Editing a nanobody against a diatom rhodanese domain

A cysteine, lying in a loop just ahead of a glycine and a proline, was the most distinctive residue at this site on a rhodanese domain-containing protein from Cylindrotheca closterium. Neighbouring loops and helices added threonines, arginines, a glutamate, a methionine and another proline. The binder was a nanobody of 114 residues.

Target sequence, possibly one domain of the protein: MPFASIEDIKTSLENPNTVILDVRTTPEIRMSGKIEVEGHKWYQCACGPFSRDLRLNTDAWDKNAGVIVHCRSGHRSSAAKKILEGRGFENVLDGGGYSKLKKSLGLSEK

Starting nanobody: QVQLVESGGGLVQAGGSLRLSCAASGSTFDIIGEGWYRQAPGKQRELVAAIVFGEEIFYADSVKGRFTLSRDNAKNTVYLQMNSLKPEDTAVYYCNVEEYREYWGQGTQVTVSS

Computed backbone of the complex, before any changes:
């Protein structure tokens, strides 16, 4: 499954309602830090590569806004993307793995 | 609900080895991540090693090459093999499991004497 291009991710981030969804476990985030983009809300909800749902209430989210989903290496974010698309989100971008996404966004250390 | 039973801590000389065990029971089907943290006196609890489905096993830099995390799926048990132990490894070690929330063991003391 292809990851979203960095161009598409940056374009999505022009919308202030675009959110970052980290689907890694709490331990993973404690070890690496999190990808925070100024002006955008950050959410965490752990899932596995074969998860069929997210234990995250998204009912209040704008279904037309972007959701940039990422995990550690890209396997879990594809499952989360499918789940969110099933909830009616039309602009879900699979950002792939933490280290590559952080680097592509020009974020240092953290 | 998930219940965790830890074992294997103790006193060991520097350079020695210990094997920690964490047996999980209860609603274990939905577990996404399992691992070990440690907490030395006066310090924050820090992640040591973790298994997450769909990912390679995760190690803190301070333990890479010395500690090995493994899992016995039939027993729902996670092991931390700790080799080449150093006095700075002295801490209470906690088993941690994540399903939709974190579950913690009661902790097991590891003391490494010089």

Nothing here was measured: the structures came from a prediction model, and every effect on binding from its assessment of the interface. Each trial edited the incumbent, meaning the best design up to that point, and was compared with it. Residues were numbered sequentially along each chain, without an antibody numbering scheme.

Trial 1. Phe53Ile replaced an aromatic ring in the nanobody's CDR2 with a smaller, branched side chain. The starting design could not be placed reliably on the target, so Phe53 had no known partners. The variant ranked better and became the incumbent. Ile53 rested against the target's Pro49. The ring may have been awkward beside this loop, although without a starting pose that remained a guess.

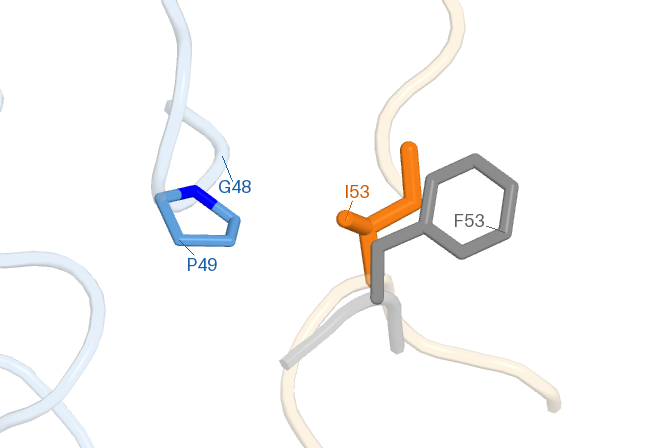
Phe53Ile beside the target's Gly48 and Pro49, with the old side chain in gray, the new one in orange and target residues in blue. Throughout, dashed lines are the polar contacts of just the one model drawn; the description keeps to bonds found in a majority of the models.

Trial 2. Val52Ile added one carbon to a CDR2 residue that lay against the target's Thr25 and Glu28. The edit was predicted to diminish binding and was dropped. The model no longer settled on a pose, leaving no new contacts to inspect. Space here may have been tight for anything larger than valine.

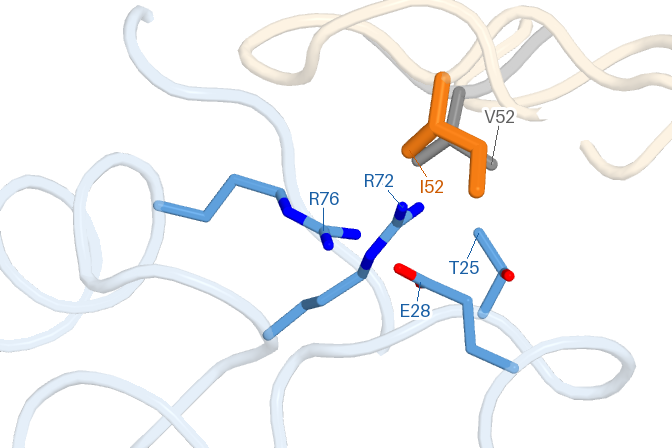
Val52Ile with the target's Thr25, Glu28, Arg72 and Arg76.

Trial 3. Gly33Ser in CDR1 was combined with Val52Ile. Gly33 had only grazed the target's Thr25, while Val52 touched Thr25 and Glu28. The pair came out level with the incumbent, which stayed. Ser33 made fuller contact with Thr25, and Ile52 kept only Glu28. Since Val52Ile alone had fallen behind, the serine appeared to offset its cost, perhaps by taking over the contact with Thr25.

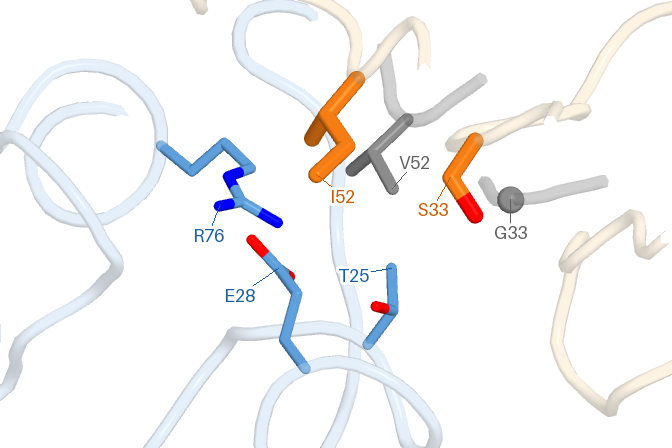
Gly33Ser and Val52Ile near the target's Thr25, Glu28 and Arg76.

Trial 4. Ile32Lys in CDR1 came with Phe58Leu in CDR2. Ile32 had lain against the target's Thr25, Ala46 and Cys47, and Phe58 against its Met31. This variant came out ahead in the prediction, and both edits were carried forward. Lys32 retained only Ala46, whereas Leu58 reached Glu28 and Arg72 as well as Met31. Elsewhere, the nanobody's Leu47 met the target's Pro27, and its Glu99 lost a salt bridge to the target's Arg55. Leucine plausibly fitted its surroundings better than a flat ring, but the gain could not be divided between the edits.

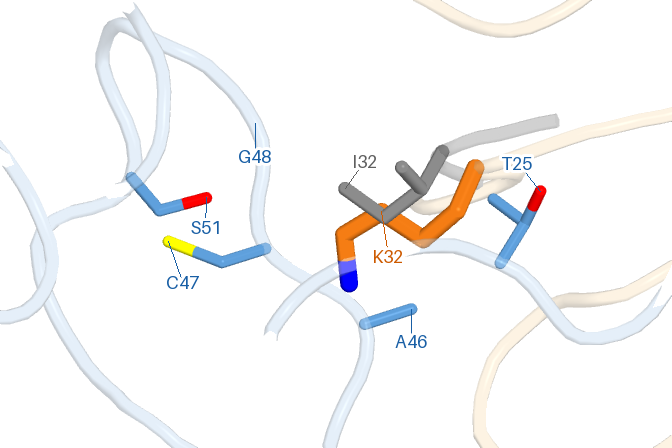
Ile32Lys among the target's Thr25, Ala46, Cys47, Gly48 and Ser51.

Trial 5. Glu98Arg and Glu102Trp replaced two acidic residues in CDR3. Glu98 had touched the target's Thr25 and Thr26, hydrogen bonding to both the backbone and the side chain of Thr26. Glu102 had touched Thr26 and formed a salt bridge with the target's Arg30. Predicted binding diminished sharply, and the pair was discarded. No dependable pose remained. Arginine cannot accept hydrogen bonds as a carboxylate does, and tryptophan cannot form a salt bridge, so either edit or both could have been responsible.

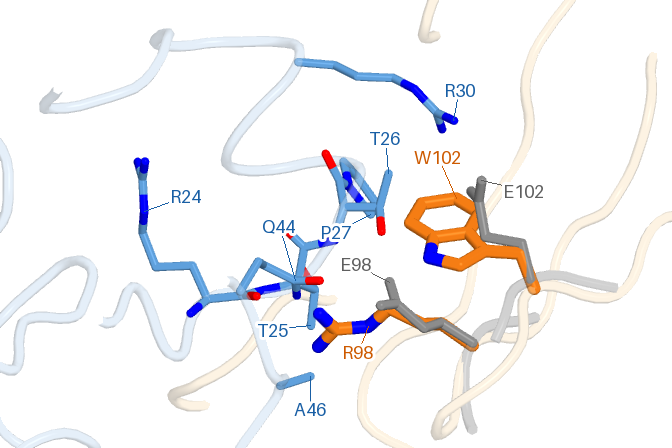
Glu98Arg and Glu102Trp, overlaid on the incumbent's pose, near the target's Thr25, Thr26, Pro27 and Arg30.

Trial 6. Glu55Gly removed a CDR2 side chain that formed salt bridges with the target's Arg72 and Arg76 and a hydrogen bond with its Ser73, while sitting close to the like charge of its Glu28. The variant ranked far worse and was not kept. Its position on the target became uncertain. This single edit suggested that pairing with the arginines outweighed any repulsion from Glu28, though glycine may also have loosened the loop.

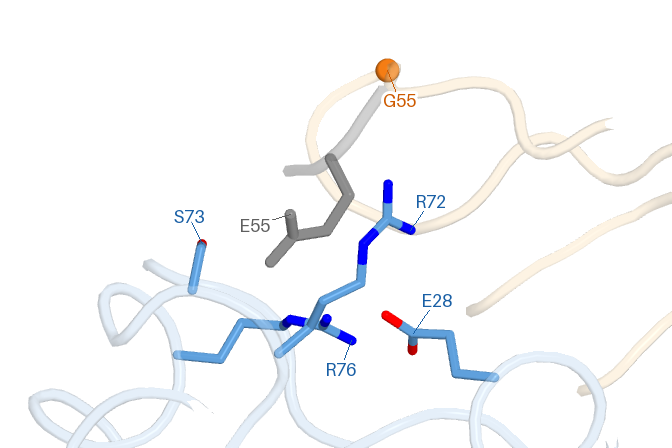
Glu55Gly with the target's Glu28, Arg72, Ser73 and Arg76.

Trial 7. Ile53Ser put a small polar residue where isoleucine had leaned on the target's Pro49. The ranking hardly moved, and Ile53 stayed. Serine merely brushed the target's Gly48, Pro49 and Arg76. Close nonpolar contact with the proline thus seemed dispensable, and the gain in trial 1 may have owed more to removing phenylalanine than to adding isoleucine.

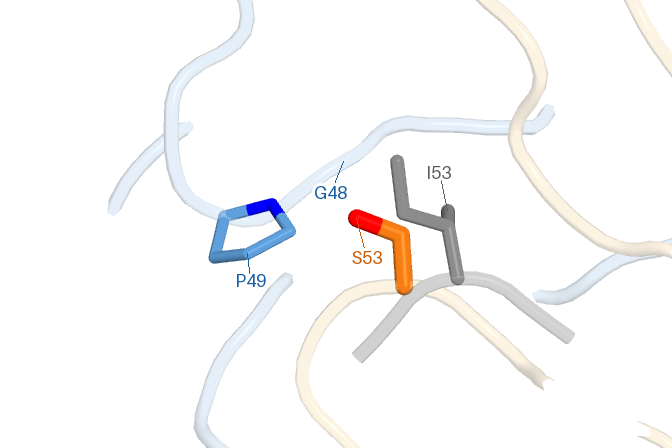
Ile53Ser beside the target's Gly48 and Pro49.

Trial 8. Ile57Thr changed a CDR2 residue that had no consistent contact with the target. It was predicted to boost binding, and the variant took over as incumbent. Thr57 also stayed clear of the target, although the nanobody's Ile53 now reached the target's Gly48. The contacts did little to explain the gain; an indirect effect on the shape of CDR2 was one possibility.

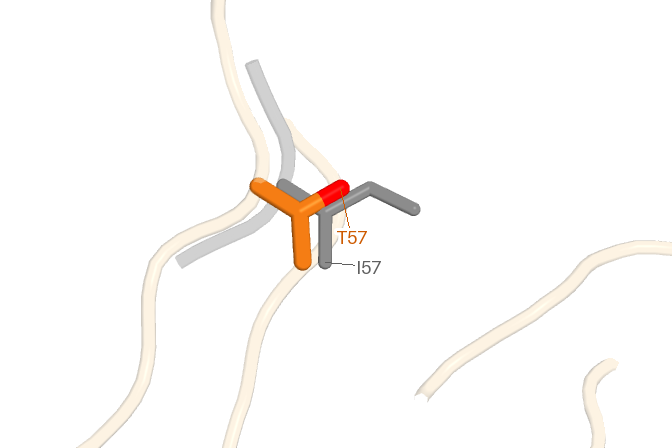
Ile57Thr, with no target residue near enough to be drawn.

Trial 9. Leu58Ile moved the branch point of a side chain that by now touched the target's Pro27, Glu28, Met31 and Arg72. The variant came out behind in the prediction, so leucine remained. Ile58 kept the other partners but lost Pro27. Because the two residues are equal in size and similarly hydrophobic, shape was the likely difference.

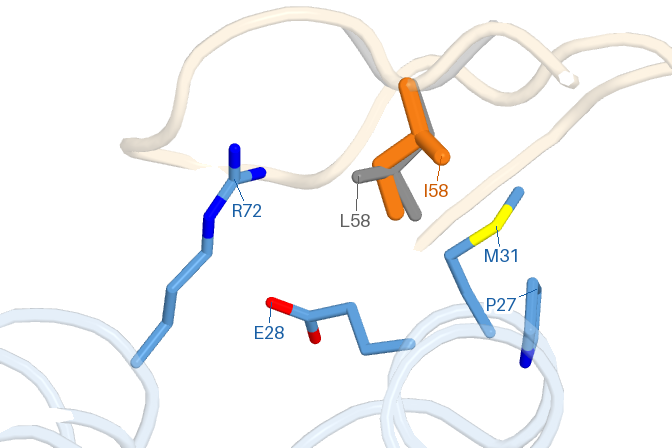
Leu58Ile among the target's Pro27, Glu28, Met31 and Arg72.

Trial 10. Gly33Val in CDR1 was paired with Glu98Ser in CDR3. Gly33 had been just within reach of the target's Thr25, and Glu98 had touched Thr25 and hydrogen bonded to Thr26. Together they ranked far worse, and neither was kept. The model could not place the variant with any certainty. Serine was probably too short to reproduce the glutamate's hydrogen bonds, but valine might equally have crowded a spot that had held only glycine or serine.

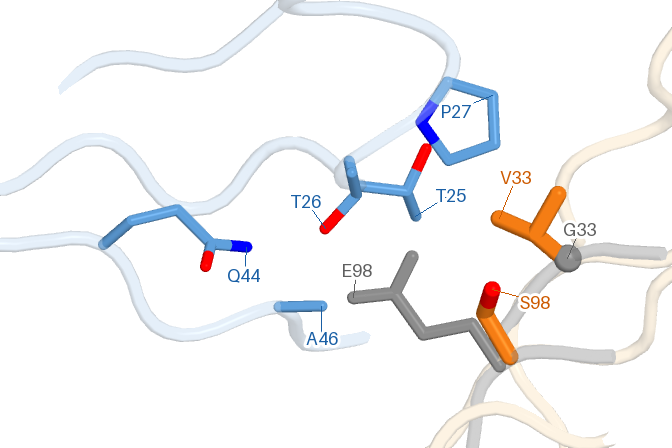
Gly33Val and Glu98Ser near the target's Thr25, Thr26, Pro27, Gln44 and Ala46.

Trial 11. Tyr100Trp enlarged a CDR3 aromatic residue that lay against the target's Arg55. Predicted binding was essentially unchanged, and the incumbent kept its tyrosine. Trp100 met the same arginine. Either ring can lie along an arginine side chain, and the larger one apparently offered nothing extra.

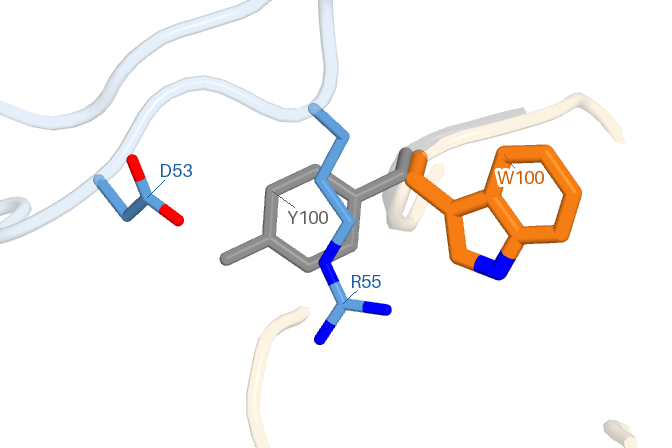
Tyr100Trp with the target's Asp53 and Arg55.

Trial 12. Leu58Ala cut back to a methyl group the CDR2 side chain that spanned the target's Pro27, Glu28, Met31 and Arg72. The prediction put this variant far behind, and it was set aside. Ala58 held no lasting contact with the target. The nanobody's Ala50 also lost the target's Pro27, and its Ile53 lost Gly48. Leucine therefore seemed both to fill space and to help seat the rest of CDR2.

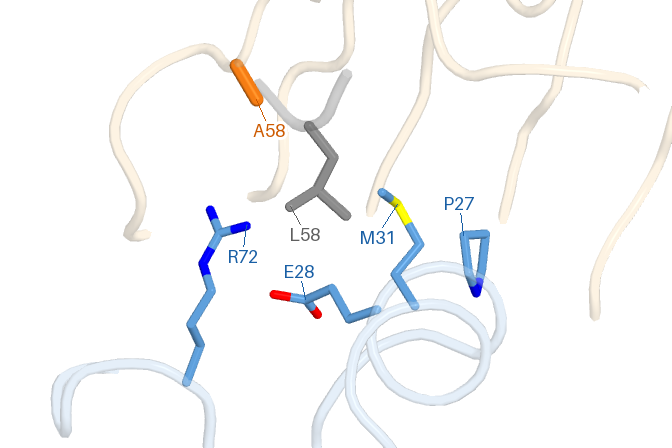
Leu58Ala with the target's Pro27, Glu28, Met31 and Arg72.

Trial 13. Gly33Ser and Glu34Met altered adjacent CDR1 residues. Gly33 had skimmed the target's Thr25, and Glu34 had no regular partner on the target. The combination ranked better and became the incumbent. Ser33 settled against Thr25, while Met34 remained out of contact. The nanobody's Ile53 lost the target's Gly48, and its Glu55 gave up a hydrogen bond to the backbone of the target's Ser73. A contribution from serine would agree with trial 3, but methionine could have acted within the nanobody, and neither edit was tested alone.

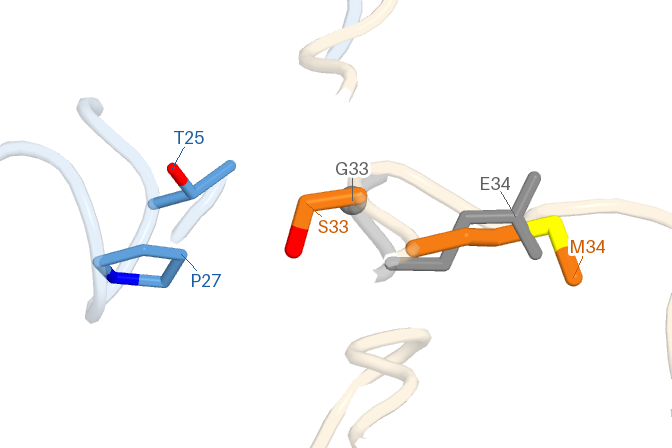
Gly33Ser and Glu34Met near the target's Thr25 and Pro27.

Trial 14. Glu55Asp shortened the CDR2 residue that bridged the target's Arg72 and Arg76, and Glu98His replaced the CDR3 residue that hydrogen bonded to its Thr26. The pair was predicted to diminish binding greatly and was rejected. No reliable pose emerged. Aspartate kept the charge but may have lacked the reach, and histidine may have been a poor substitute for a carboxylate. Their separate effects stayed unknown.

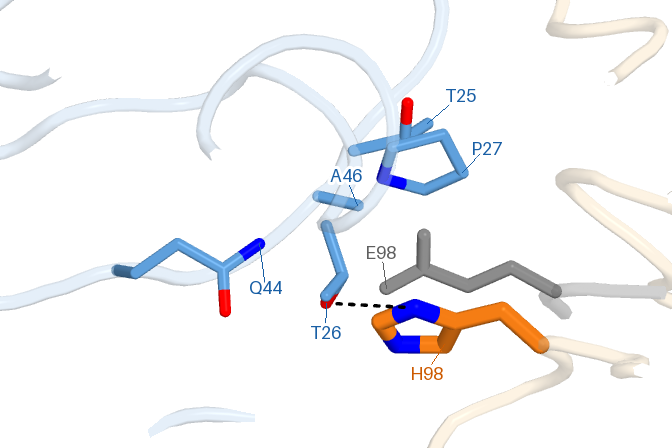
Glu98His near the target's Thr25, Thr26, Pro27, Gln44 and Ala46.

Trial 15. Glu56Ala and Leu58Tyr both lay in CDR2. Glu56 had hydrogen bonded through its backbone to the target's Arg72, and Leu58 had touched Pro27, Glu28, Met31 and Arg72. The variant ranked much worse, leaving the incumbent in place. Ala56 preserved the backbone bond. Tyr58 touched Glu28 and Met31 and hydrogen bonded to Arg72, but lost Pro27, as isoleucine and alanine had. That made the tyrosine a plausible cause, although the loss of negative charge near Arg72 could also have mattered.

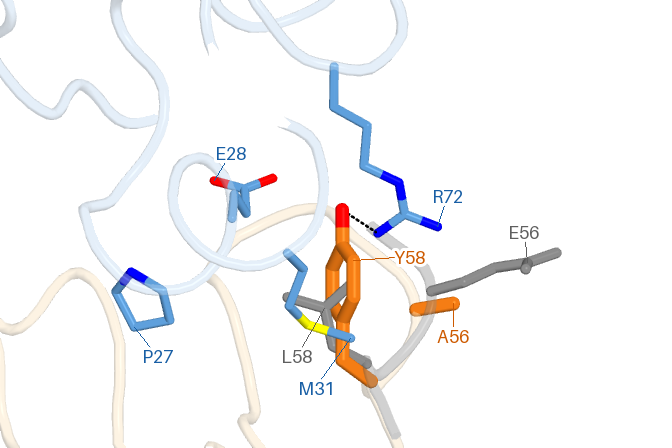
Glu56Ala and Leu58Tyr with the target's Pro27, Glu28, Met31 and Arg72.

Trial 16. Glu56Asp shortened the CDR2 residue whose backbone hydrogen bonded to the target's Arg72. The prediction showed no real difference, and Glu56 was retained. Asp56 made the same bond, as expected for a main-chain contact. Side-chain length seemed unimportant here, but the need for a charge was left unsettled.

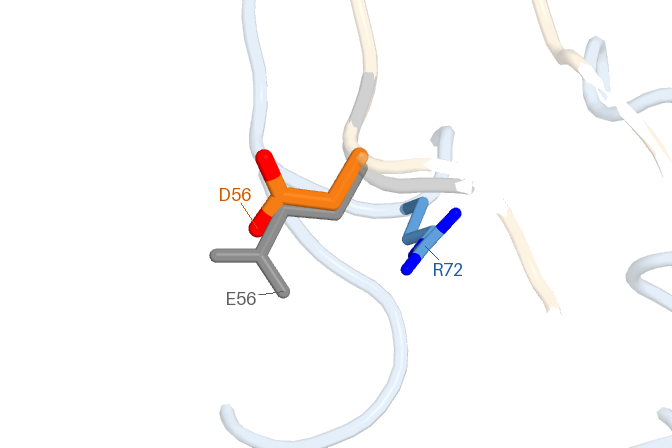
Glu56Asp beside the target's Arg72.

Trial 17. Val52Ala in CDR2 was combined with Tyr100Glu in CDR3. Val52 had rested against the target's Glu28, and Tyr100 against its Arg55. The pair came out behind in the prediction and was not adopted. Ala52 only lightly touched the target's Thr25, Glu28 and Arg76, and the nanobody's Leu58 lost Pro27. Glu100 still lay against Arg55 but formed no salt bridge. Looser packing at position 52, loss of the ring at 100, or both could have accounted for the result.

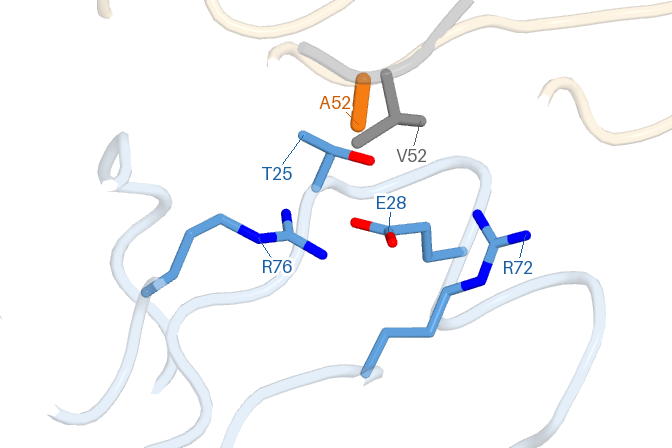
Val52Ala with the target's Thr25, Glu28, Arg72 and Arg76.

The best design overall was the one from trial 13, carrying Ile32Lys, Gly33Ser, Glu34Met, Phe53Ile, Ile57Thr and Phe58Leu. It ranked far better than the start, and its interface was predicted with confidence.

Final nanobody: QVQLVESGGGLVQAGGSLRLSCAASGSTFDIKSMGWYRQAPGKQRELVAAIVIGEETLYADSVKGRFTLSRDNAKNTVYLQMNSLKPEDTAVYYCNVEEYREYWGQGTQVTVSS

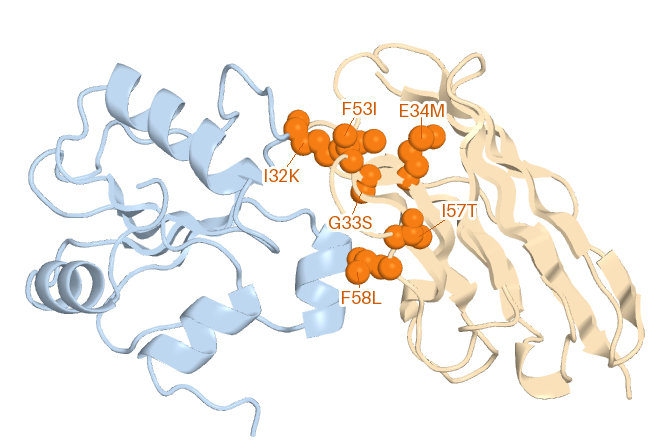
The whole final complex, with the target in pale blue, the nanobody in pale orange and side chains that differ from the start as orange spheres.

The predictions favored a binder that set glutamates against this target's polar groups and closely fitted aliphatic residues against its helical surface. The clearest preferences were in CDR2: Glu55 to pair with the target's Arg72 and Arg76, and Leu58 to cover its Pro27, Glu28, Met31 and Arg72. In CDR3, Glu98 hydrogen bonded to the target's Thr26 and Glu102 paired with its Arg30. Every variant that replaced them ranked far worse, though neither was changed alone. The nanobody framework also took part, with Tyr37 hydrogen bonding to the target's Arg30 and Leu47 touching its Pro27 and Met31.

Around this core, the favored design had Val52 against the target's Glu28, a small Ser33 against Thr25, and Lys32 beside Ala46 and Cys47. There was some freedom at binder position 53 (isoleucine or serine), position 56 (glutamate or aspartate) and position 100 (tyrosine or tryptophan). The predictions argued against phenylalanine at 53, against moving from valine at 52 in either direction of size, against shrinking or reshaping Leu58, and against giving up the glutamates at 55, 98 and 102.